# Shaping an antibody Fv against a DUF2093 protein

The target is a DUF2093 domain-containing protein from Hyphomicrobiaceae: MSTADTLLGLKTEARVKYLDSDFQVMAPGDFVRCAVTAKPIAISDLKYWSVDLQEPYLNAEVSARRYKELQEQK

The starting Fv is: VH: QVQLVQSGAEVKKPGASVKVSCKASGYNFTERAIHWVRQAPGQGLEWIGKIQIEIDVQHFNQKFEDRATLTVDRSTSTVYMELSSLRSEDTAVYYCAKNDEGGFAYWGQGTTVTVSS VL: DIQMTQSPSSLSASVGDRVTITCRTSGNIINKLAWYQQKPGKAPKLLIYNANKLQDAVPSRFSGSGSGTDYTLTISSLQPEDFATYYCQHTFSLPPTFGGGTKVEIK

The site includes the target's Asp20–Ser21 loop, the strand from Asp22 to Val25, the stretch from Ile43 to Trp49, and helical Tyr67. Antibody residues are marked HC (heavy chain) or LC (light chain) and numbered sequentially along each chain; unmarked residues are the target's. Every structure and every shift in binding here comes from computation, not experiment.

## The CDR3 loops and their neighbours

The starting Fv is the current lead, and the first variant is HC N99R + HC E101K + LC T91S. HC Asn99 hydrogen-bonds to Ser21 and the Asp20 backbone, HC Glu101 grazes Asp20, and LC Thr91 rests against both target residues. The variant is far inferior by the score. No reliable pose emerges; arginine may be too long here, but the replacements cannot be judged separately.

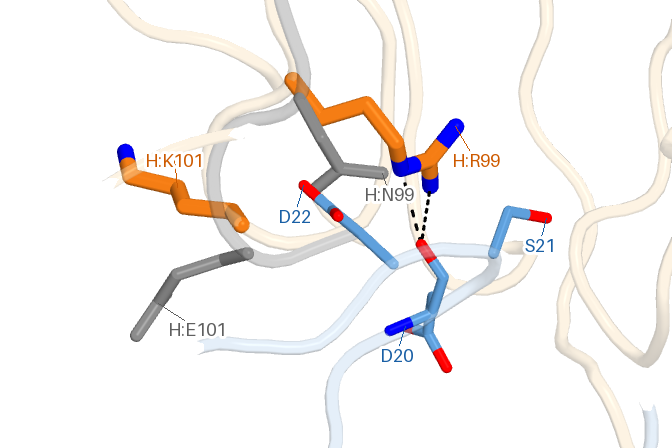
HC N99R + HC E101K near Asp20, Ser21 and Asp22, with old side chains gray, new ones orange and target residues blue. Throughout, dashed lines are the polar contacts of just the one model drawn; some don't hold up in repeat predictions, and the text doesn't count them.

LC L94W enlarges a leucine that lies against Lys47 and Trp49 and shares a backbone hydrogen bond with Lys47. By the score, it is much inferior. Its placement is uncertain, possibly because the indole lacks room.

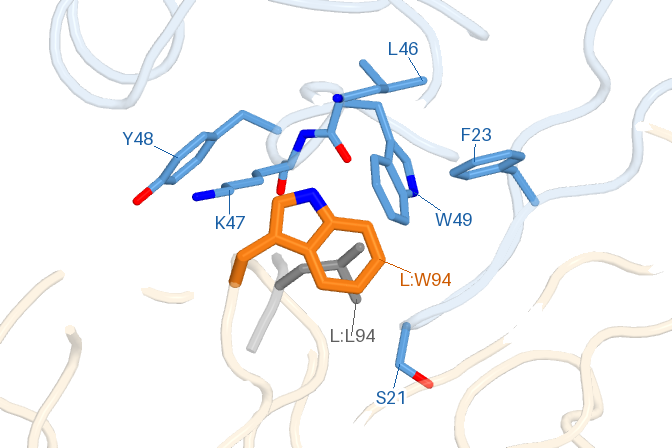
LC L94W, overlaid on the lead's pose, near Lys47 and Trp49.

LC S93F puts a ring in place of a serine touching Tyr48. The score is essentially unchanged, and serine stays. Phenylalanine also meets Tyr48, apparently without benefit from its extra surface.

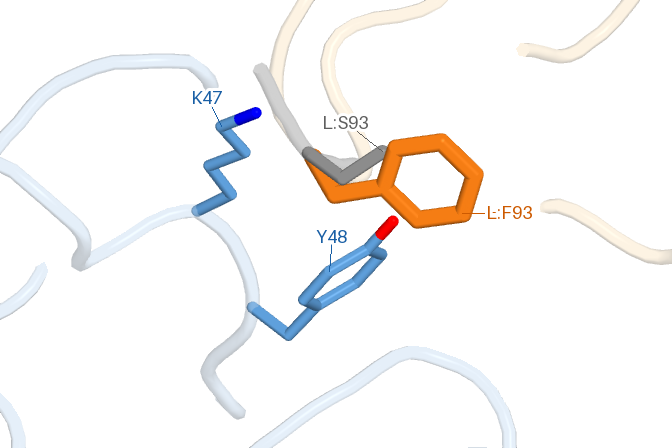
LC S93F beside Lys47 and Tyr48.

## CDR-H1, CDR-H2 and the target strand

HC R32E + LC I30R + LC T91S alters three loops. HC Arg32 leans on Leu19 and hydrogen-bonds to Gln24, LC Ile30 touches Tyr67, and LC Thr91 covers Asp20 and Ser21. The result is far inferior, with no dependable pose. One possible cause is the new negative charge near Asp20 and Asp22.

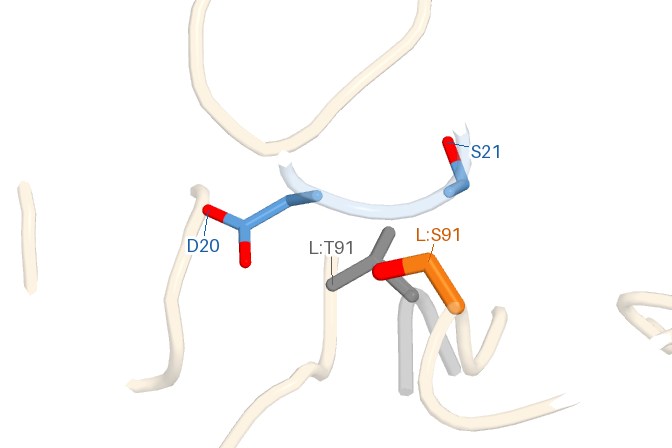
LC T91S, overlaid on the lead's pose, beside Asp20 and Ser21.

HC R32N alone shortens and neutralizes the side chain that reaches Leu19 and Gln24. The score marks it as greatly inferior. Its contacts are unresolved, but arginine's reach, its charge or both seem to matter.

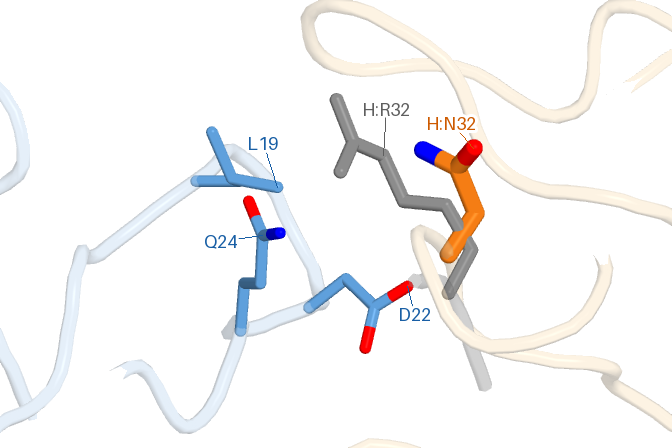
HC R32N, overlaid on the lead's pose, near Leu19, Asp22 and Gln24.

HC R32N + HC A33R + HC N99S combines that replacement with changes to an alanine skimming Asp22 and the asparagine bonded to Asp20 and Ser21. This variant is inferior by the score. Without a trustworthy pose, it is unclear whether the new arginine partly substitutes for the old.

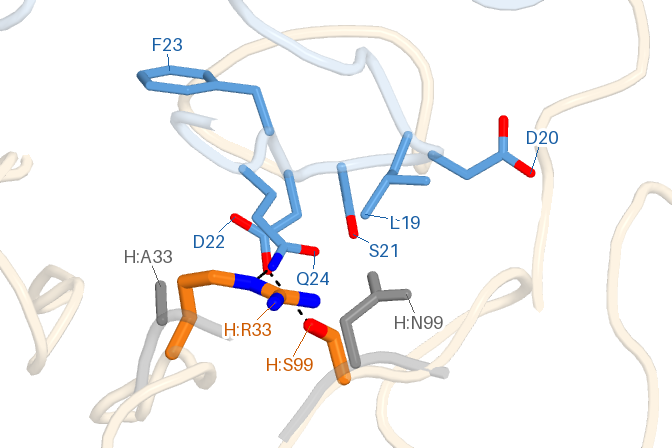
HC A33R + HC N99S along the target from Leu19 to Gln24.

In HC Q52L + HC Q58K, the first glutamine lies against Phe23 and hydrogen-bonds to its backbone, while the second only brushes Ser44. The pair proves far inferior and cannot be placed reliably. Leucine's side chain cannot form that hydrogen bond, though this need not be the cause.

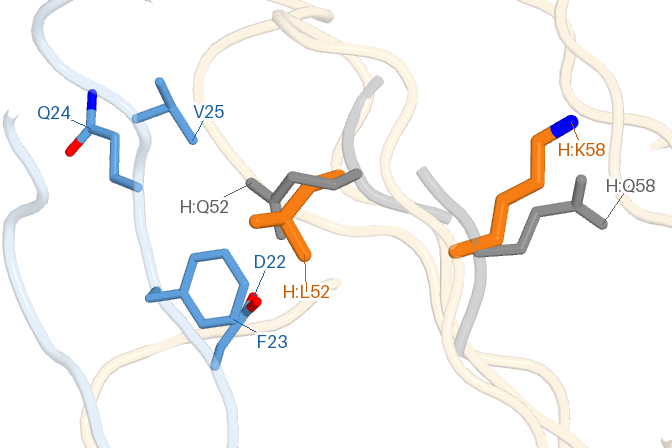
HC Q52L + HC Q58K, overlaid on the lead's pose, with Asp22 through Val25.

HC R32N + HC Q52E + LC I30G changes the partners of Leu19 and Gln24, of Phe23, and of Tyr67, respectively. It scores as much inferior, with an uncertain pose. HC R32N is damaging alone, so little can be concluded about its companions.

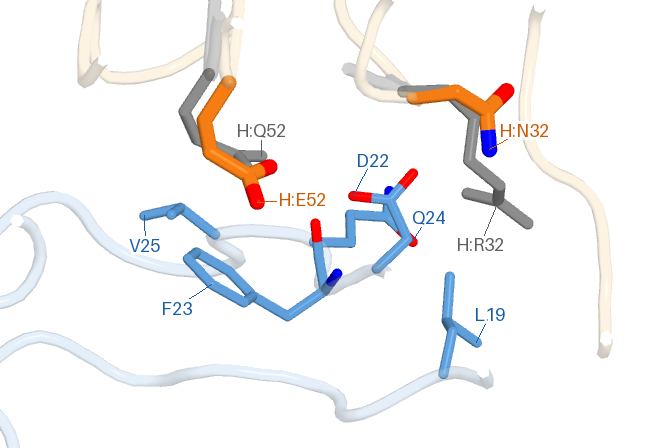
HC R32N + HC Q52E, overlaid on the lead's pose, near Leu19, Phe23 and Gln24.

## CDR-L3 and the heavy-chain loops

LC T91H replaces the threonine that sits against Asp20 and pairs backbones with Ser21. By the score, histidine is far inferior. No clear pose results; the ring plausibly crowds the target loop.

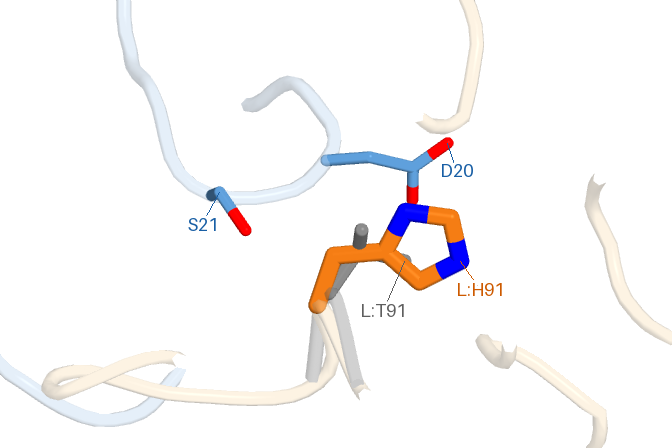
LC T91H beside Asp20 and Ser21.

HC E54Q + LC L94G neutralizes a glutamate that touches Val25 and bonds to its backbone, and removes the leucine side chain from Lys47 and Trp49. The variant is superior by the score and becomes the current lead. HC Gln54 keeps both Val25 contacts, and LC Gly94 keeps the backbone bond to Lys47. The salt bridge to Asp22 passes from HC Lys50 to HC Arg32. An amide may suit the Val25 backbone because it can donate hydrogen bonds as well as accept them, but neither replacement is isolated.

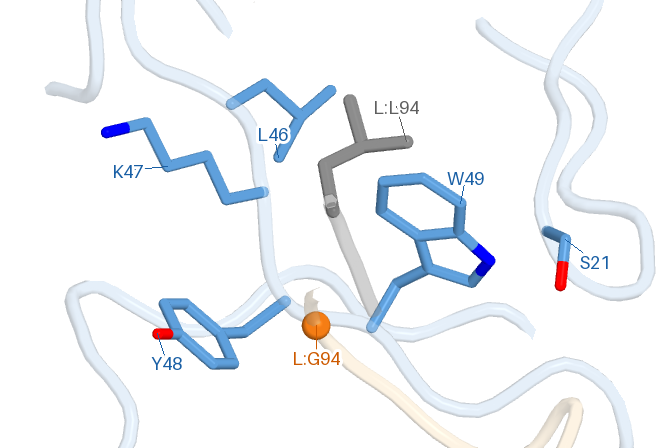
LC L94G near Lys47, Tyr48 and Trp49.

Next is HC Q52T + LC N28H + LC G94L. In the current lead, HC Gln52 bonds to Asp22 and the Phe23 backbone, LC Asn28 bonds to Tyr67, and LC Gly94 holds Lys47 by backbone alone. The score rates this variant superior, and all three replacements carry forward. HC Thr52 and LC His28 touch Phe23 and Tyr67, respectively, without those hydrogen bonds. LC Leu94 again covers Lys47 and Trp49, and HC Lys50 regains Asp22. Better packing may outweigh the lost bonds.

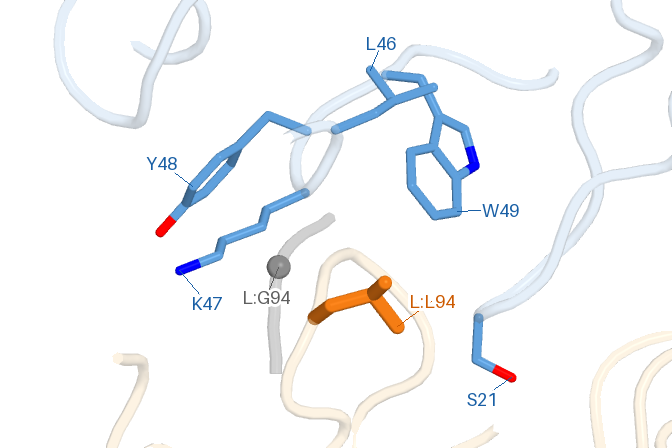
LC G94L near Ser21, Lys47 and Trp49.

HC N99G removes the side chain bonded to Ser21 and the Asp20 backbone. It is inferior by the score. Glycine scarcely reaches Asp22, while HC Glu101 gains a salt bridge to Lys17 and contact with Leu19. These apparently cannot make up for the amide's hydrogen bonds.

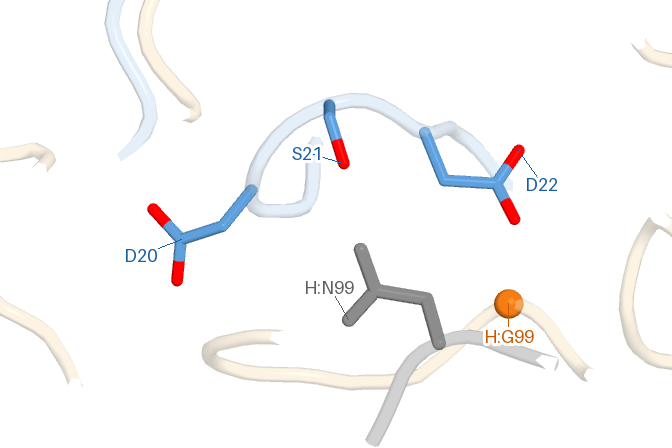
HC N99G beside Asp20, Ser21 and Asp22.

In HC H59M + LC F92T + LC P96Q, the histidine touches Phe23 and bonds to the backbones of Ile43, Ser44 and Leu46. The phenylalanine grazes Tyr48, Trp49 and Ser63, and the proline rests on Ser21. The combination is far inferior. LC Gln96 adds a bond to Ser21 and LC Thr92 brushes Trp49, while HC Met59 merely lies against Asp45. Losing the histidine's network is a plausible cause, though untested alone.

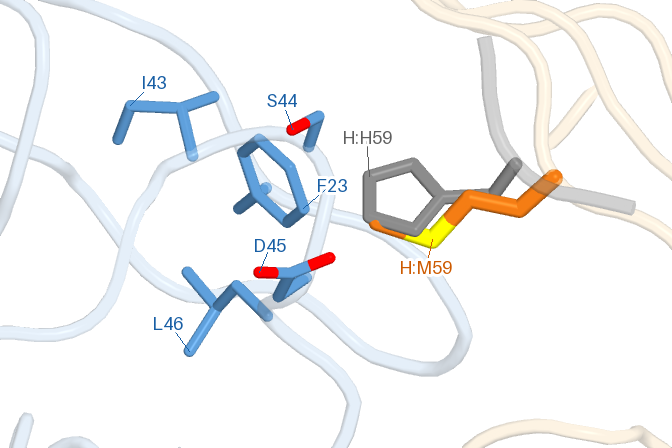
HC H59M near Phe23 and Ile43 through Leu46.

LC L94F makes the leucine against Lys47 and Trp49 aromatic. The score finds it much inferior. Phenylalanine keeps those contacts and adds Ser21 and Phe23, so lost contacts do not explain the result. As with tryptophan, a bulky ring may strain the fit.

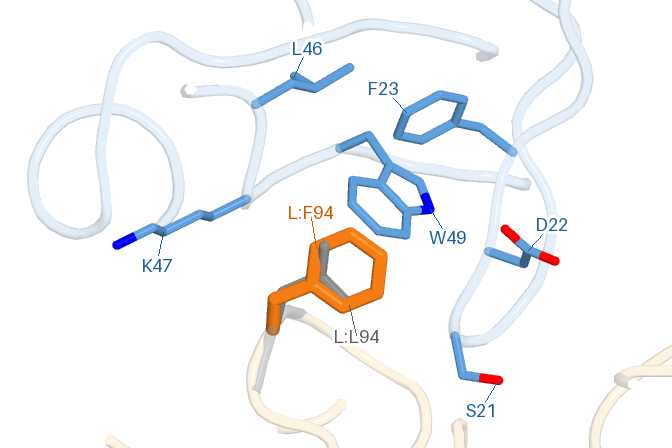
LC L94F among Ser21, Phe23, Lys47 and Trp49.

## Around Val25, Tyr67 and Ser21

HC Q54E + LC H28N restores starting residues where glutamine holds Val25 and histidine touches Tyr67. This is far inferior by the score. LC Asn28 still meets Tyr67, but HC Glu54 hardly reaches Val25 and HC Thr52 loses Phe23, suggesting that the charge loosens the hold on the strand.

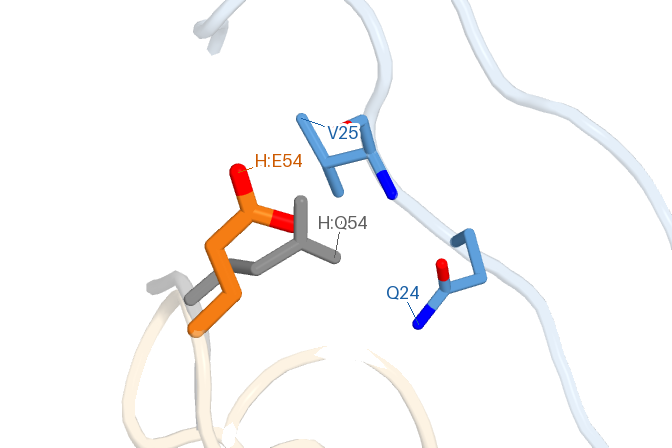
HC Q54E beside Gln24 and Val25.

HC T52Q + HC Q54E + LC T91S changes the residues facing Phe23, Val25 and the Asp20–Ser21 loop. It is greatly inferior to the current lead. All three positions keep their contacts, and HC Gln52 adds a bond to the Phe23 backbone, but HC His59 loses its bond to Ser44 and HC Asn99 its bond to Ser21. These small shifts hardly explain the drop, although glutamate is again a suspect.

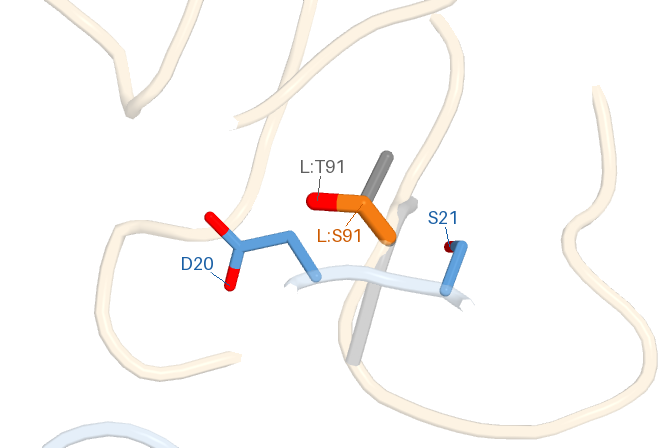
LC T91S beside Asp20 and Ser21.

LC I30V trims one carbon from the isoleucine against Tyr67. Superior by the score, it becomes the current lead. Valine touches the same ring, so the contacts offer no explanation; the smaller branch may simply fit more easily.

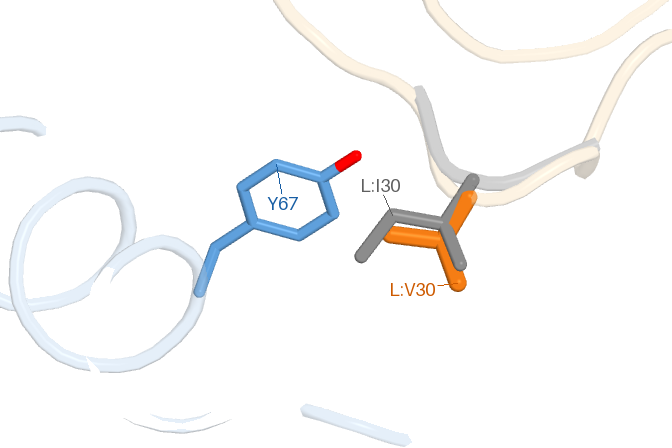
LC I30V beside Tyr67.

HC T52N + LC T91R + LC P96V replaces the threonine on Phe23, the threonine on Asp20 and Ser21, and the proline on Ser21. The variant is inferior by the score. LC Arg91 gains a salt bridge to Asp20, and HC Asn52 bonds to Asp22 and the Phe23 backbone. However, LC Val96 only skims Ser21, and packing is lost at Leu19, Phe23 and Ile43. The added polar contacts seem to cost a close fit.

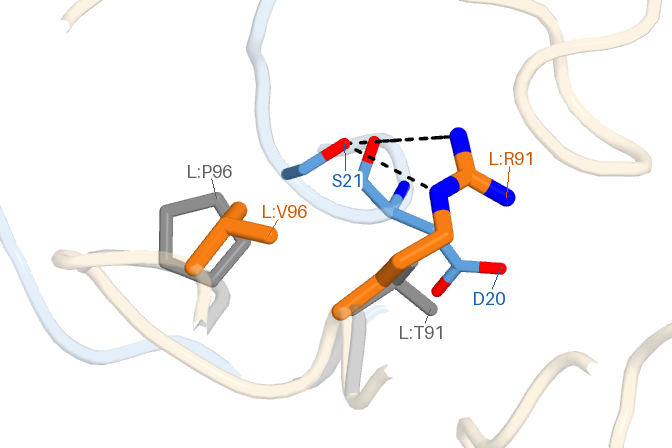
LC T91R + LC P96V beside Asp20 and Ser21.

## The whole interface

The best design, far superior to the start by the score, carries HC Q52T + HC E54Q + LC N28H + LC I30V: VH: QVQLVQSGAEVKKPGASVKVSCKASGYNFTERAIHWVRQAPGQGLEWIGKITIQIDVQHFNQKFEDRATLTVDRSTSTVYMELSSLRSEDTAVYYCAKNDEGGFAYWGQGTTVTVSS VL: DIQMTQSPSSLSASVGDRVTITCRTSGHIVNKLAWYQQKPGKAPKLLIYNANKLQDAVPSRFSGSGSGTDYTLTISSLQPEDFATYYCQHTFSLPPTFGGGTKVEIK

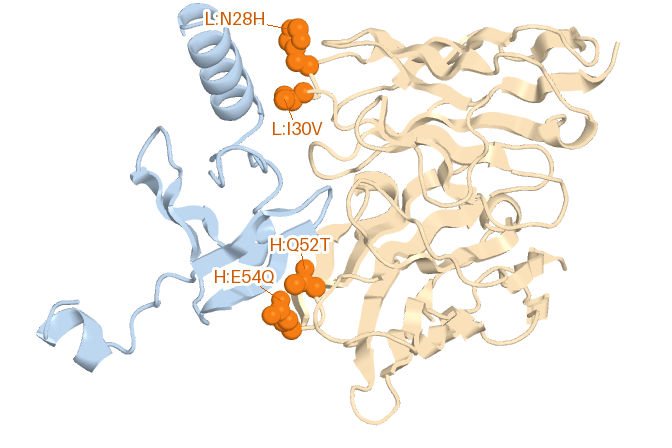
The final complex, with the target pale blue, the binder pale orange and side chains that differ from the start as orange spheres.

The predictions favor a close polar fit around Asp20 to Asp22. HC Asn99 supplies an amide, LC Lys32 and HC Lys50 supply salt bridges, and compact LC Thr91 and LC Pro96 sit against Ser21. Long, positive HC Arg32 is preferred beside Leu19.

Along the strand, they favor small HC Thr52 on Phe23 and neutral HC Gln54 at Val25, with HC His59 bonding to the backbone around Ser44, although these preferences rest on combined replacements. Aliphatic side chains provide much of the remaining packing: HC Ile55 and HC Val57 on Ile43, LC Leu94 on Lys47 and Trp49, and LC Val30, alongside LC His28, on Tyr67.

For predicted binding, the changes to avoid are aromatic rings at LC 94, bulk at LC 91, loss of HC Arg32 or HC Asn99, and probably negative charge at HC 54. Extra contacts alone do not make a variant superior.